The target is a helix-turn-helix domain-containing protein from Xanthomonadaceae.

Target sequence: MASPEQLNEVVSDFMTARQAAQAIGCHIRTLKLWKANGYGPDHFYIGKRLFYRRTDVISWLQQISETKAPVTKGRRVRA

Starting nanobody, numbered sequentially along the chain: EVQLVESGGGVVQPGGSLRLSCVASRISSSIGVAAWYRQTPGNQRDWLATIIAGGDTSYADSVKGRFTVSRDNAKNTVYLQMNSLRPEDTALYYCRDVIGNYWGQGTLVTVSS

A model of the two together, with the target as the first chain:
Amino acid sequence: MASPEQLNEVVSDFMTARQAAQAIGCHIRTLKLWKANGYGPDHFYIGKRLFYRRTDVISWLQQISETKAPVTKGRRVRA
Amino acid sequence: EVQLVESGGGVVQPGGSLRLSCVASRISSSIGVAAWYRQTPGNQRDWLATIIAGGDTSYADSVKGRFTVSRDNAKNTVYLQMNSLRPEDTALYYCRDVIGNYWGQGTLVTVSS
Repeated sequence: MASPEQLNEVVSDFMTARQAAQAIGCHIRTLKLWKANGYGPDHFYIGKRLFYRRTDVISWLQQISETKAPVTKGRRVRA
Repeated sequence: EVQLVESGGGVVQPGGSLRLSCVASRISSSIGVAAWYRQTPGNQRDWLATIIAGGDTSYADSVKGRFTVSRDNAKNTVYLQMNSLRPEDTALYYCRDVIGNYWGQGTLVTVSS
């Protein structure tokens, strides 16, 4: 049986879509729209439940910061 | 619509420090993902640092160890602490709301003796 500490560590690394949206500071609808369009952080499933790994969220946000790409389609990136 | 205003730029000697501020207004909540960039004449804007709502940060290799990004959500403000400044850090510094894709007007940093 996994210890409470091991279970807590696994849960803290994984985020539901709601938790991921809160960490990013966006509306959950935005995050789900990104996923539906094949955009946004990598995700995975445990059973039928959708999760995001915290490191994948951070990596994706760094990538869009570095490339200056607009997050929403149709928006200009350069000043 | 979000409005971003940078401040804190100025003239400093090599080895000096500056703290830049980026204040967000016309927003019902704090900036989710904020980033700092700089631009020299004739060049593209270079990414420096990113901070997310949860507090996690990432940095470009060129500034890692010298620059620190932080935030104060109560004031809707993001900071860039710049230490050990060099002449090549002379640039116009911008903040950006990454998710909303809003940019500030920039604040000028000049590192010269």

All structures and binding effects described here were predicted by computation, and none was measured experimentally.

The first variant changed Asn101 to Tyr in the nanobody's CDR3 and was predicted to bind more weakly than the starting design. Asn101 had rested against the target's Pro70, whereas the tyrosine only grazed target Tyr39. The binder's Tyr37 and Arg96 also lost their contacts with target Lys68, suggesting that the large ring disturbed its neighbors. The starting design was kept.

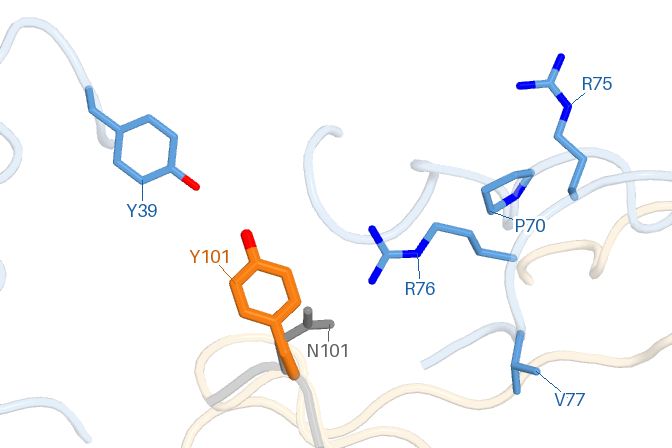
Asn101 to Tyr, with the old side chain in gray, the new one in orange, and target residues including Tyr39 and Pro70 in blue. Throughout, dashed lines are the polar contacts of just the one model drawn; the description keeps to bonds found in a majority of the models.

Combining Val33 to Ile in CDR1, Asp56 to Tyr in CDR2 and Asn101 to Asp was predicted to weaken binding greatly. Val33 had touched the target's Ile24 and Leu61, and Asp56 had formed a salt bridge with target Arg54. Losing that charge pair was a plausible cost, but the variant could not be placed reliably, so its contacts were unknown.

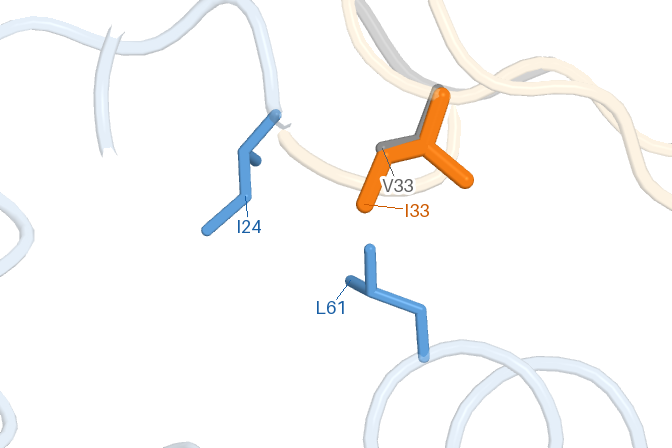
Val33 to Ile, beside target Ile24 and Leu61.

Ala53 to Arg, in CDR2, was predicted to strengthen binding. Both residues made the same backbone-to-backbone hydrogen bond with target Ala23, an interaction that needs no particular side chain, so the contacts did not explain the gain. This variant became the best design so far.

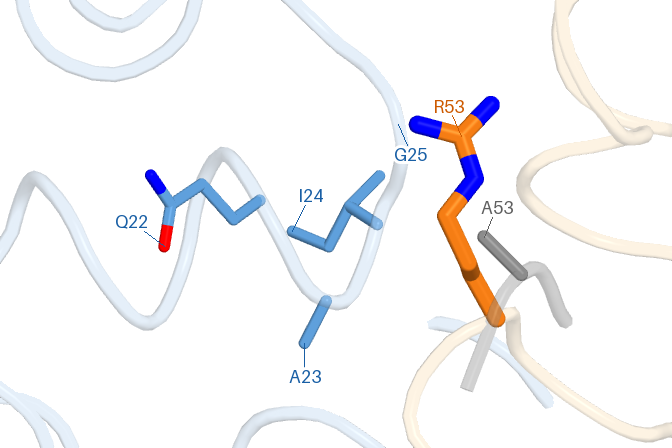
Ala53 to Arg, with target Gln22, Ala23, Ile24 and Gly25.

With Gly32 to Leu in CDR1, Arg53 to Ile and Asn101 to Tyr, the nanobody was predicted to bind far more weakly than the best design so far. No trustworthy arrangement of the complex emerged. Gly32 had lain just within reach of target Ala23, Ile24 and Gly25, where a leucine may not fit. Tyr101 had also been unfavorable alone, so the cost may have been shared.

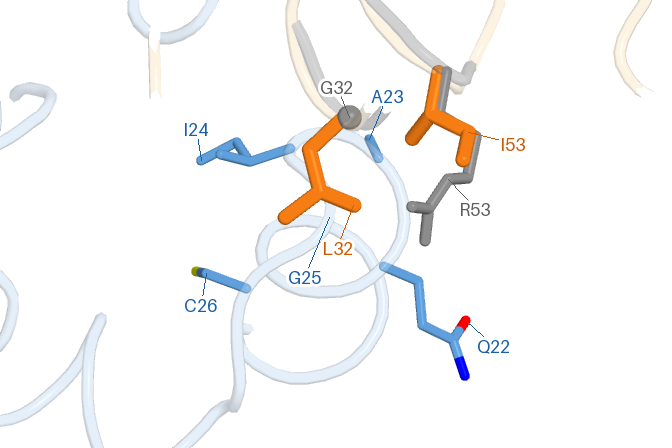
Arg53 to Ile and Gly32 to Leu, along the target stretch from Gln22 to Cys26.

Ser58 to Asp in CDR2, together with Ile99 to Ala and Asn101 to Asp in CDR3, was predicted to weaken binding sharply. The original residues had touched the target's Gln62, Ile24 and Pro70, respectively. Alanine offers much less nonpolar surface than isoleucine, and carboxylates are costly to bury without partners. Either effect might have mattered, but the modelled complex was too uncertain to tell.

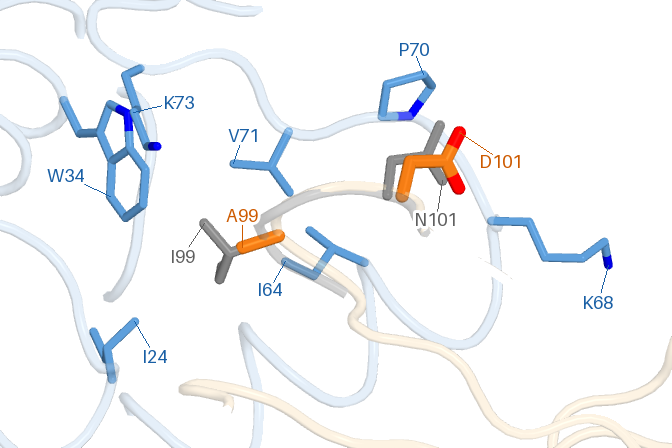
Ile99 to Ala and Asn101 to Asp, with target residues including Ile24, Trp34, Lys68 and Pro70.

A variant carrying only Thr57 to Trp, in CDR2, was predicted to bind much more weakly. Thr57 had made just a glancing contact with target Ile58, and the variant had no dependable binding position. So small a contact did not explain the loss, although the bulky indole might have disturbed the binder's adjacent Asp56 and Ser58.

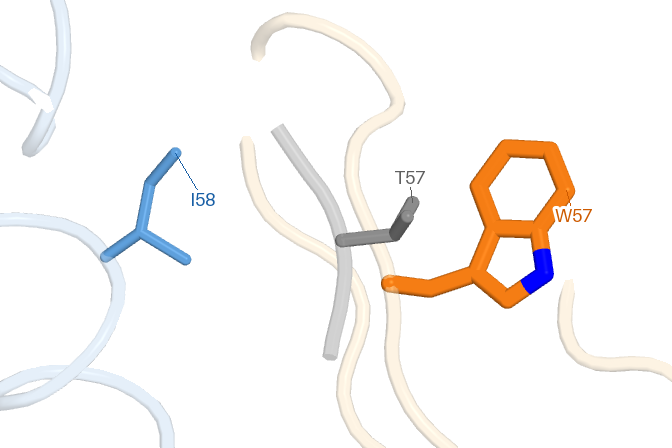
Thr57 to Trp, near target Ile58.

Changing Arg96 to Met in CDR3 was predicted to weaken binding severely. Arg96 had lain against target Lys68 and hydrogen-bonded to the backbone of Lys68 and Ala69. A methionine side chain cannot donate those bonds, and presumably nothing in this design made up for them. Where the variant would sit was left unresolved.

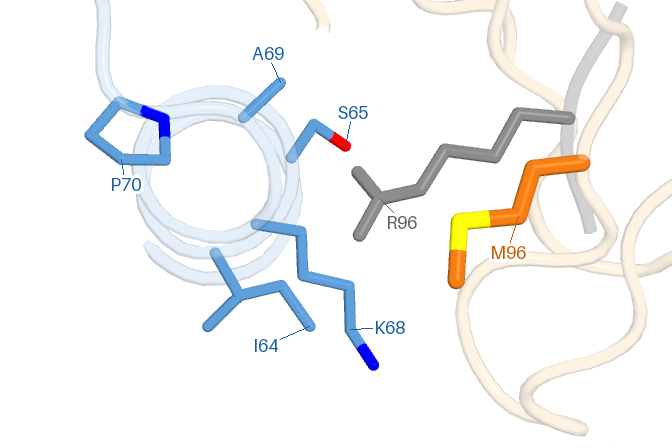
Arg96 to Met, with target Ile64, Ser65, Lys68, Ala69 and Pro70.

The next variant joined Arg96 to Met with Ile99 to Leu and Asn101 to Asp, and it was predicted to bind more tightly. Met96 gave up the backbone hydrogen bonds but stayed against target Lys68, while Asp101 formed a salt bridge with that lysine in place of the old Pro70 contact. Leu99 met target Trp34, whereas Ile99 had met Ile24.

Lysine has a nonpolar stem and a charged tip, so a methionine and an aspartate can complement it together. This may be why Met96 was acceptable here but costly alone, though no mutation could be credited separately. All three were carried forward, with Arg53, in the best design so far.

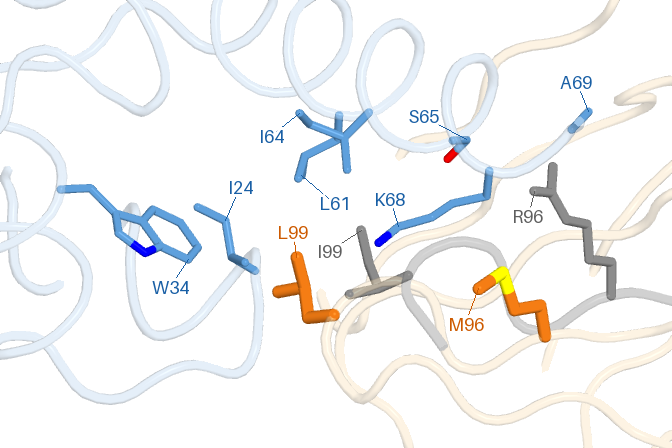
Ile99 to Leu and Arg96 to Met, with target residues including Ile24, Trp34 and Lys68.

Pairing Gly32 to Tyr with Met96 to Trp was predicted to weaken binding greatly. Gly32 had skimmed target Ile24 and Gly25, and Met96 had lain along Lys68. Two large rings may have crowded these sites, although there was no reliable model of the complex to confirm it.

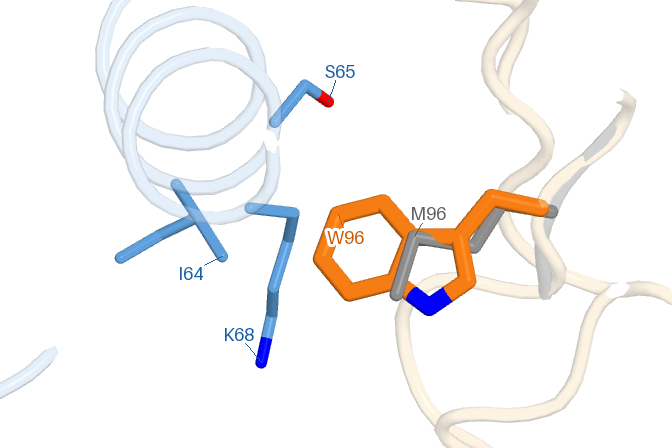
Met96 to Trp, beside target Ile64, Ser65 and Lys68.

The single mutation Asp101 to Pro gave a variant predicted to bind far more weakly. It removed the carboxylate that had paired with target Lys68, and the nanobody's placement became uncertain. This was consistent with an important salt bridge, but proline also restricts the backbone and could have reshaped CDR3.

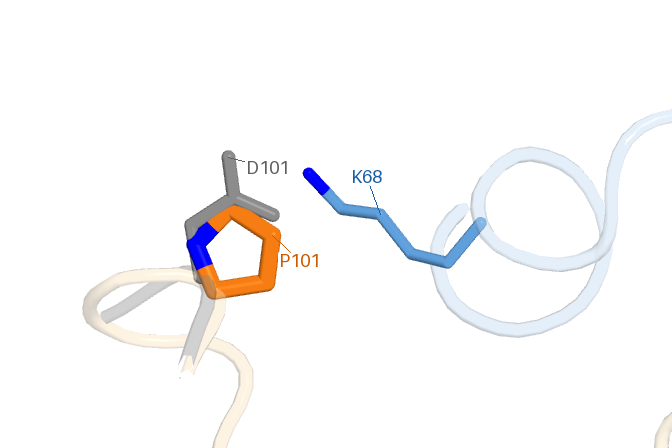
Asp101 to Pro, next to target Lys68.

Much weaker binding was predicted for Gly32 to Phe with Ser58 to Arg. In the best design so far, Ser58 touched and hydrogen-bonded to target Gln62. In the variant, the nanobody shifted, and neither new side chain held a consistent contact. Both mutations put large residues in place of small ones, so either may have been hard to accommodate.

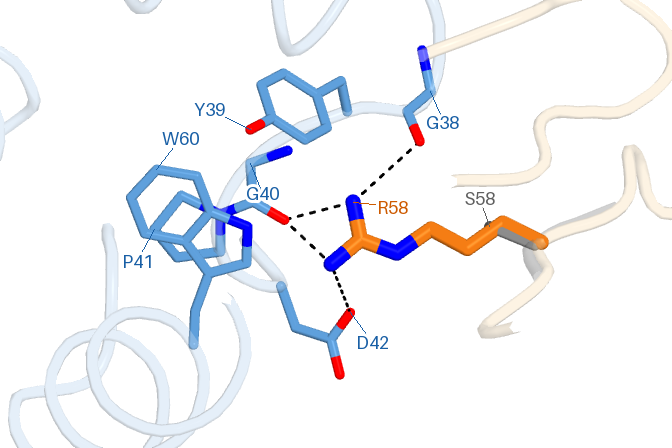
Ser58 to Arg, with target residues including Tyr39, Asp42 and Trp60.

Ile52 to Val in CDR2 and Val98 to Asp in CDR3 were together predicted to weaken binding severely. Ile52 had touched target Ala23, while Val98 had nestled against Ile64, Ser65 and Lys68 on a target helix. The variant found no convincing fit. Burying a charge beside Ile64 was a likely penalty, though shortening residue 52 may have contributed.

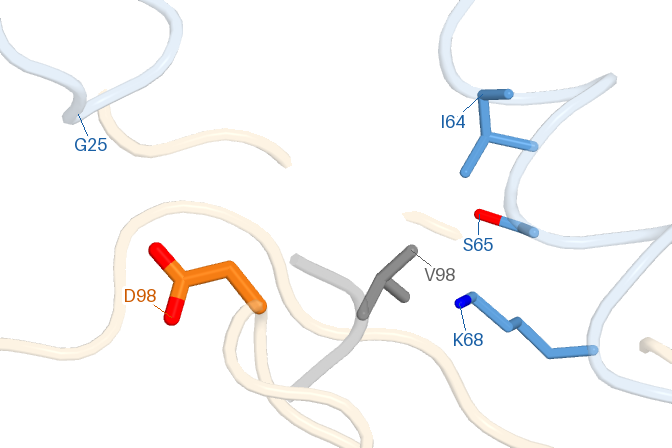
Val98 to Asp, with target Gly25, Ile64, Ser65 and Lys68.

A variant with Ala35 to Leu in CDR1, Gly54 to Ile in CDR2 and Leu99 to Gly was predicted to bind much more weakly. Ala35 had scarcely reached target Ser65, Gly54 had made a backbone hydrogen bond with Ala23, and Leu99 had leaned on Trp34. The new contacts could not be established, but the mutations plausibly crowded two sites while stripping nonpolar contact from the third.

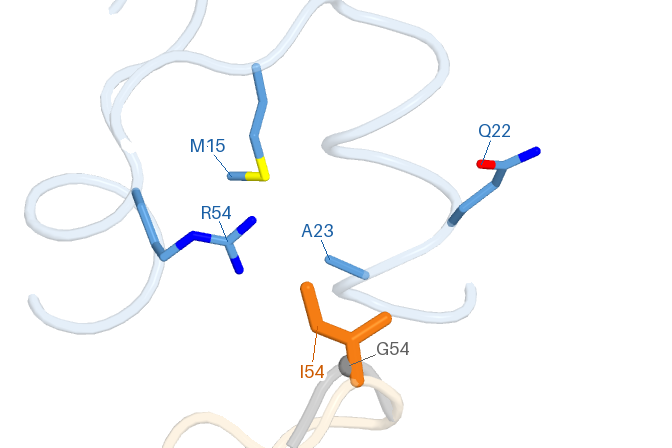
Gly54 to Ile, with target Met15, Gln22, Ala23 and Arg54.

Returning two positions to their starting residues, Arg53 to Ala and Met96 to Arg, was predicted to weaken binding. Ala53 kept the backbone bond to target Ala23 but lacked the contact that Arg53 had by then made with Gly25. Arg96 regained its bonds to the backbone of target Lys68 and Ala69, yet the nanobody shifted and its framework residues Tyr37 and Gln44 lost contacts. The result agreed with the earlier preference for Arg53, without isolating the effect at position 96.

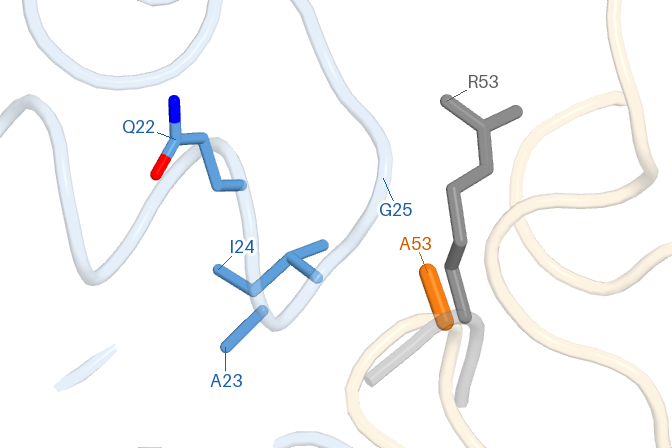
Arg53 to Ala, alongside target Gln22 through Gly25.

With Thr50 to Leu and Gly54 to Ser, both in CDR2, the nanobody was predicted to bind more tightly. Position 50 exchanged a hydrogen bond to target Ser65 for packing against Leu61 and Gln62. Ser54 preserved the backbone bond to target Ala23 and also fitted against that residue, while the binder's Ile52 gained contacts with target Ile24 and Ile58. A more continuous nonpolar patch may have outweighed the lost hydrogen bond. Neither mutation was tested alone, and both passed into the best design so far.

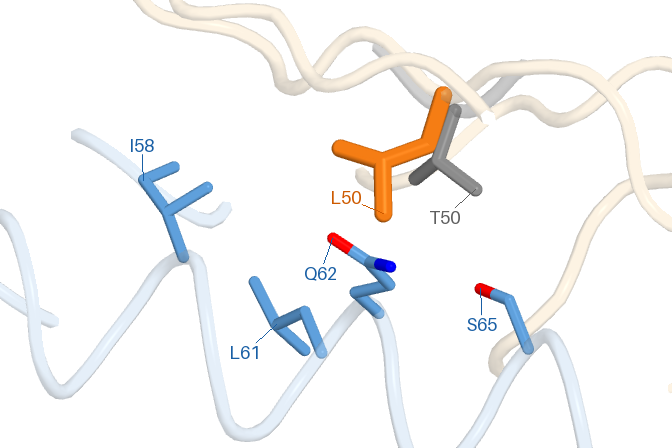
Thr50 to Leu, facing target Ile58, Leu61, Gln62 and Ser65.

Ser58 to His with Leu99 to Ile was predicted to weaken binding greatly. His58 retained the hydrogen bond to target Gln62 and added packing there, and Ile99 still reached Trp34. Elsewhere, the binder's Ile52 lost target Ile24, while its Trp47 gained a hydrogen bond to Ser65. These modest changes did not account for so large a drop.

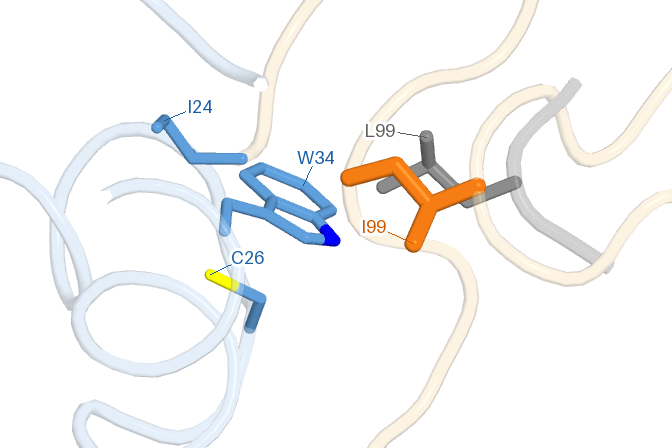
Leu99 to Ile, with target Ile24, Cys26 and Trp34.

The variant combining Val33 to Glu and Asp56 to Trp was predicted to bind far more weakly. Val33 had touched target Leu61, and Asp56 had paired with Arg54 while resting on Ile58. The modelled complex was unreliable, but the chemistry suggested two problems: a charge introduced beside a leucine, and a charge removed from beside an arginine.

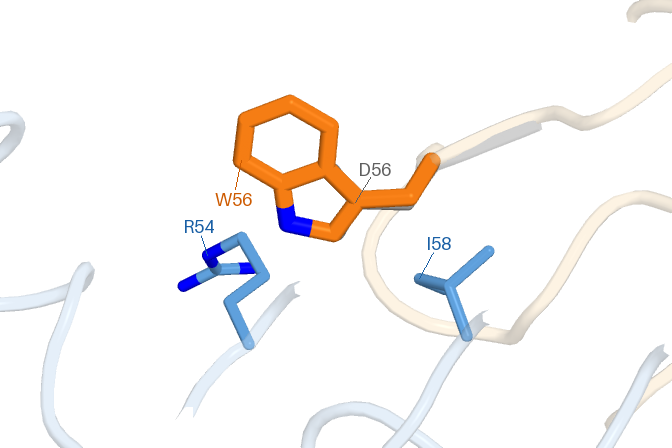
Asp56 to Trp, beside target Arg54 and Ile58.

Three aromatic mutations, Leu50 to Phe, Arg53 to Tyr and Asp101 to Trp, were jointly predicted to weaken binding. Phe50 kept the leucine's partners and added target Ile58, and Tyr53 reproduced the arginine's contacts. Trp101 lay against target Lys68 and Pro70 but could not form the salt bridge. The nanobody also moved, costing its Tyr37, Gln44 and Arg45 some packing. The added ring surface apparently did not repay these losses.

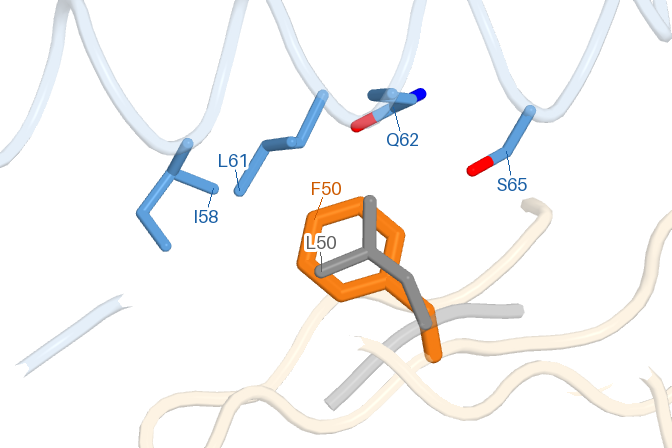
Leu50 to Phe, facing target Ile58, Leu61, Gln62 and Ser65.

Changing Ile52 to Leu, Ser54 to Gly and Asp56 to Ser gave a variant predicted to bind more weakly. Leu52 traded target Ile24 for Leu61, and Gly54 kept only the backbone bond to Ala23. Ser56 hydrogen-bonded to target Arg54 in place of the salt bridge. A neutral hydroxyl probably suited the arginine less well, although the altered packing could also have been responsible. These mutations were not kept.

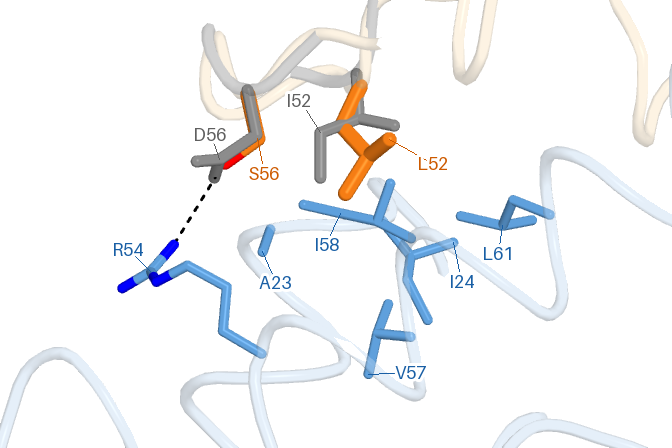
Ile52 to Leu and Asp56 to Ser, with target residues including Ala23, Ile24, Arg54, Ile58 and Leu61.

The best design overall carried Thr50 to Leu, Ala53 to Arg, Gly54 to Ser, Arg96 to Met, Ile99 to Leu and Asn101 to Asp. It was predicted to bind far more tightly than the starting nanobody, and its interface was modelled with confidence.

Final sequence: EVQLVESGGGVVQPGGSLRLSCVASRISSSIGVAAWYRQTPGNQRDWLALIIRSGDTSYADSVKGRFTVSRDNAKNTVYLQMNSLRPEDTALYYCMDVLGDYWGQGTLVTVSS

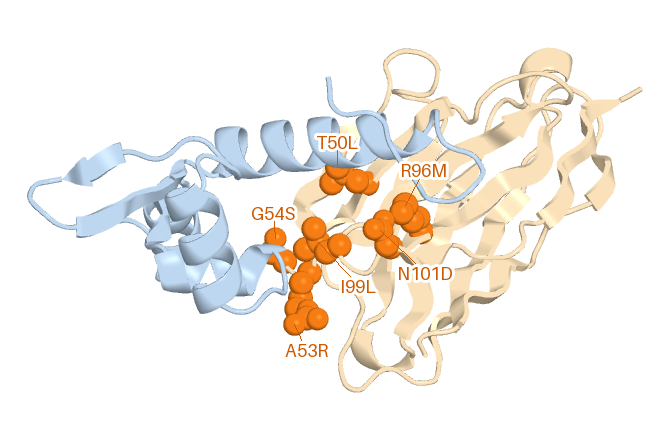
The whole final complex, with the target in pale blue, the binder in pale orange and the side chains that differ from the start as orange spheres.

Against this target, the predictions favored a nonpolar center flanked by two acidic residues. In the center, the binder's Val33, Leu50 and Ile52 covered the target's Ala23, Ile24, Ile58 and Leu61, while Leu99 reached target Trp34 and Val98 met Ser65. Medium-sized aliphatic side chains suited these positions. On the flanks, Asp56 paired with target Arg54, and Asp101 with target Lys68. The binder's Met96 and Trp103 also lay against that lysine, but methionine was favored only in the company of Leu99 and Asp101.

In CDR2, the favored design used Arg53 and a small Ser54, both bonded through their backbones to target Ala23, and Ser58 to hydrogen-bond with target Gln62. The framework carried part of the interface too, with the aromatic Tyr37 and Trp47 lying along the target helix around Ser65, though no alternatives were tried there.

The predictions disfavored variants that gave up either salt bridge, put a charge at binder position 33 or 98, cut back the side chain at 99, or added bulk at 32, 57 or 58. Most of those mutations came in combinations, so they are cautions more than rules for individual positions.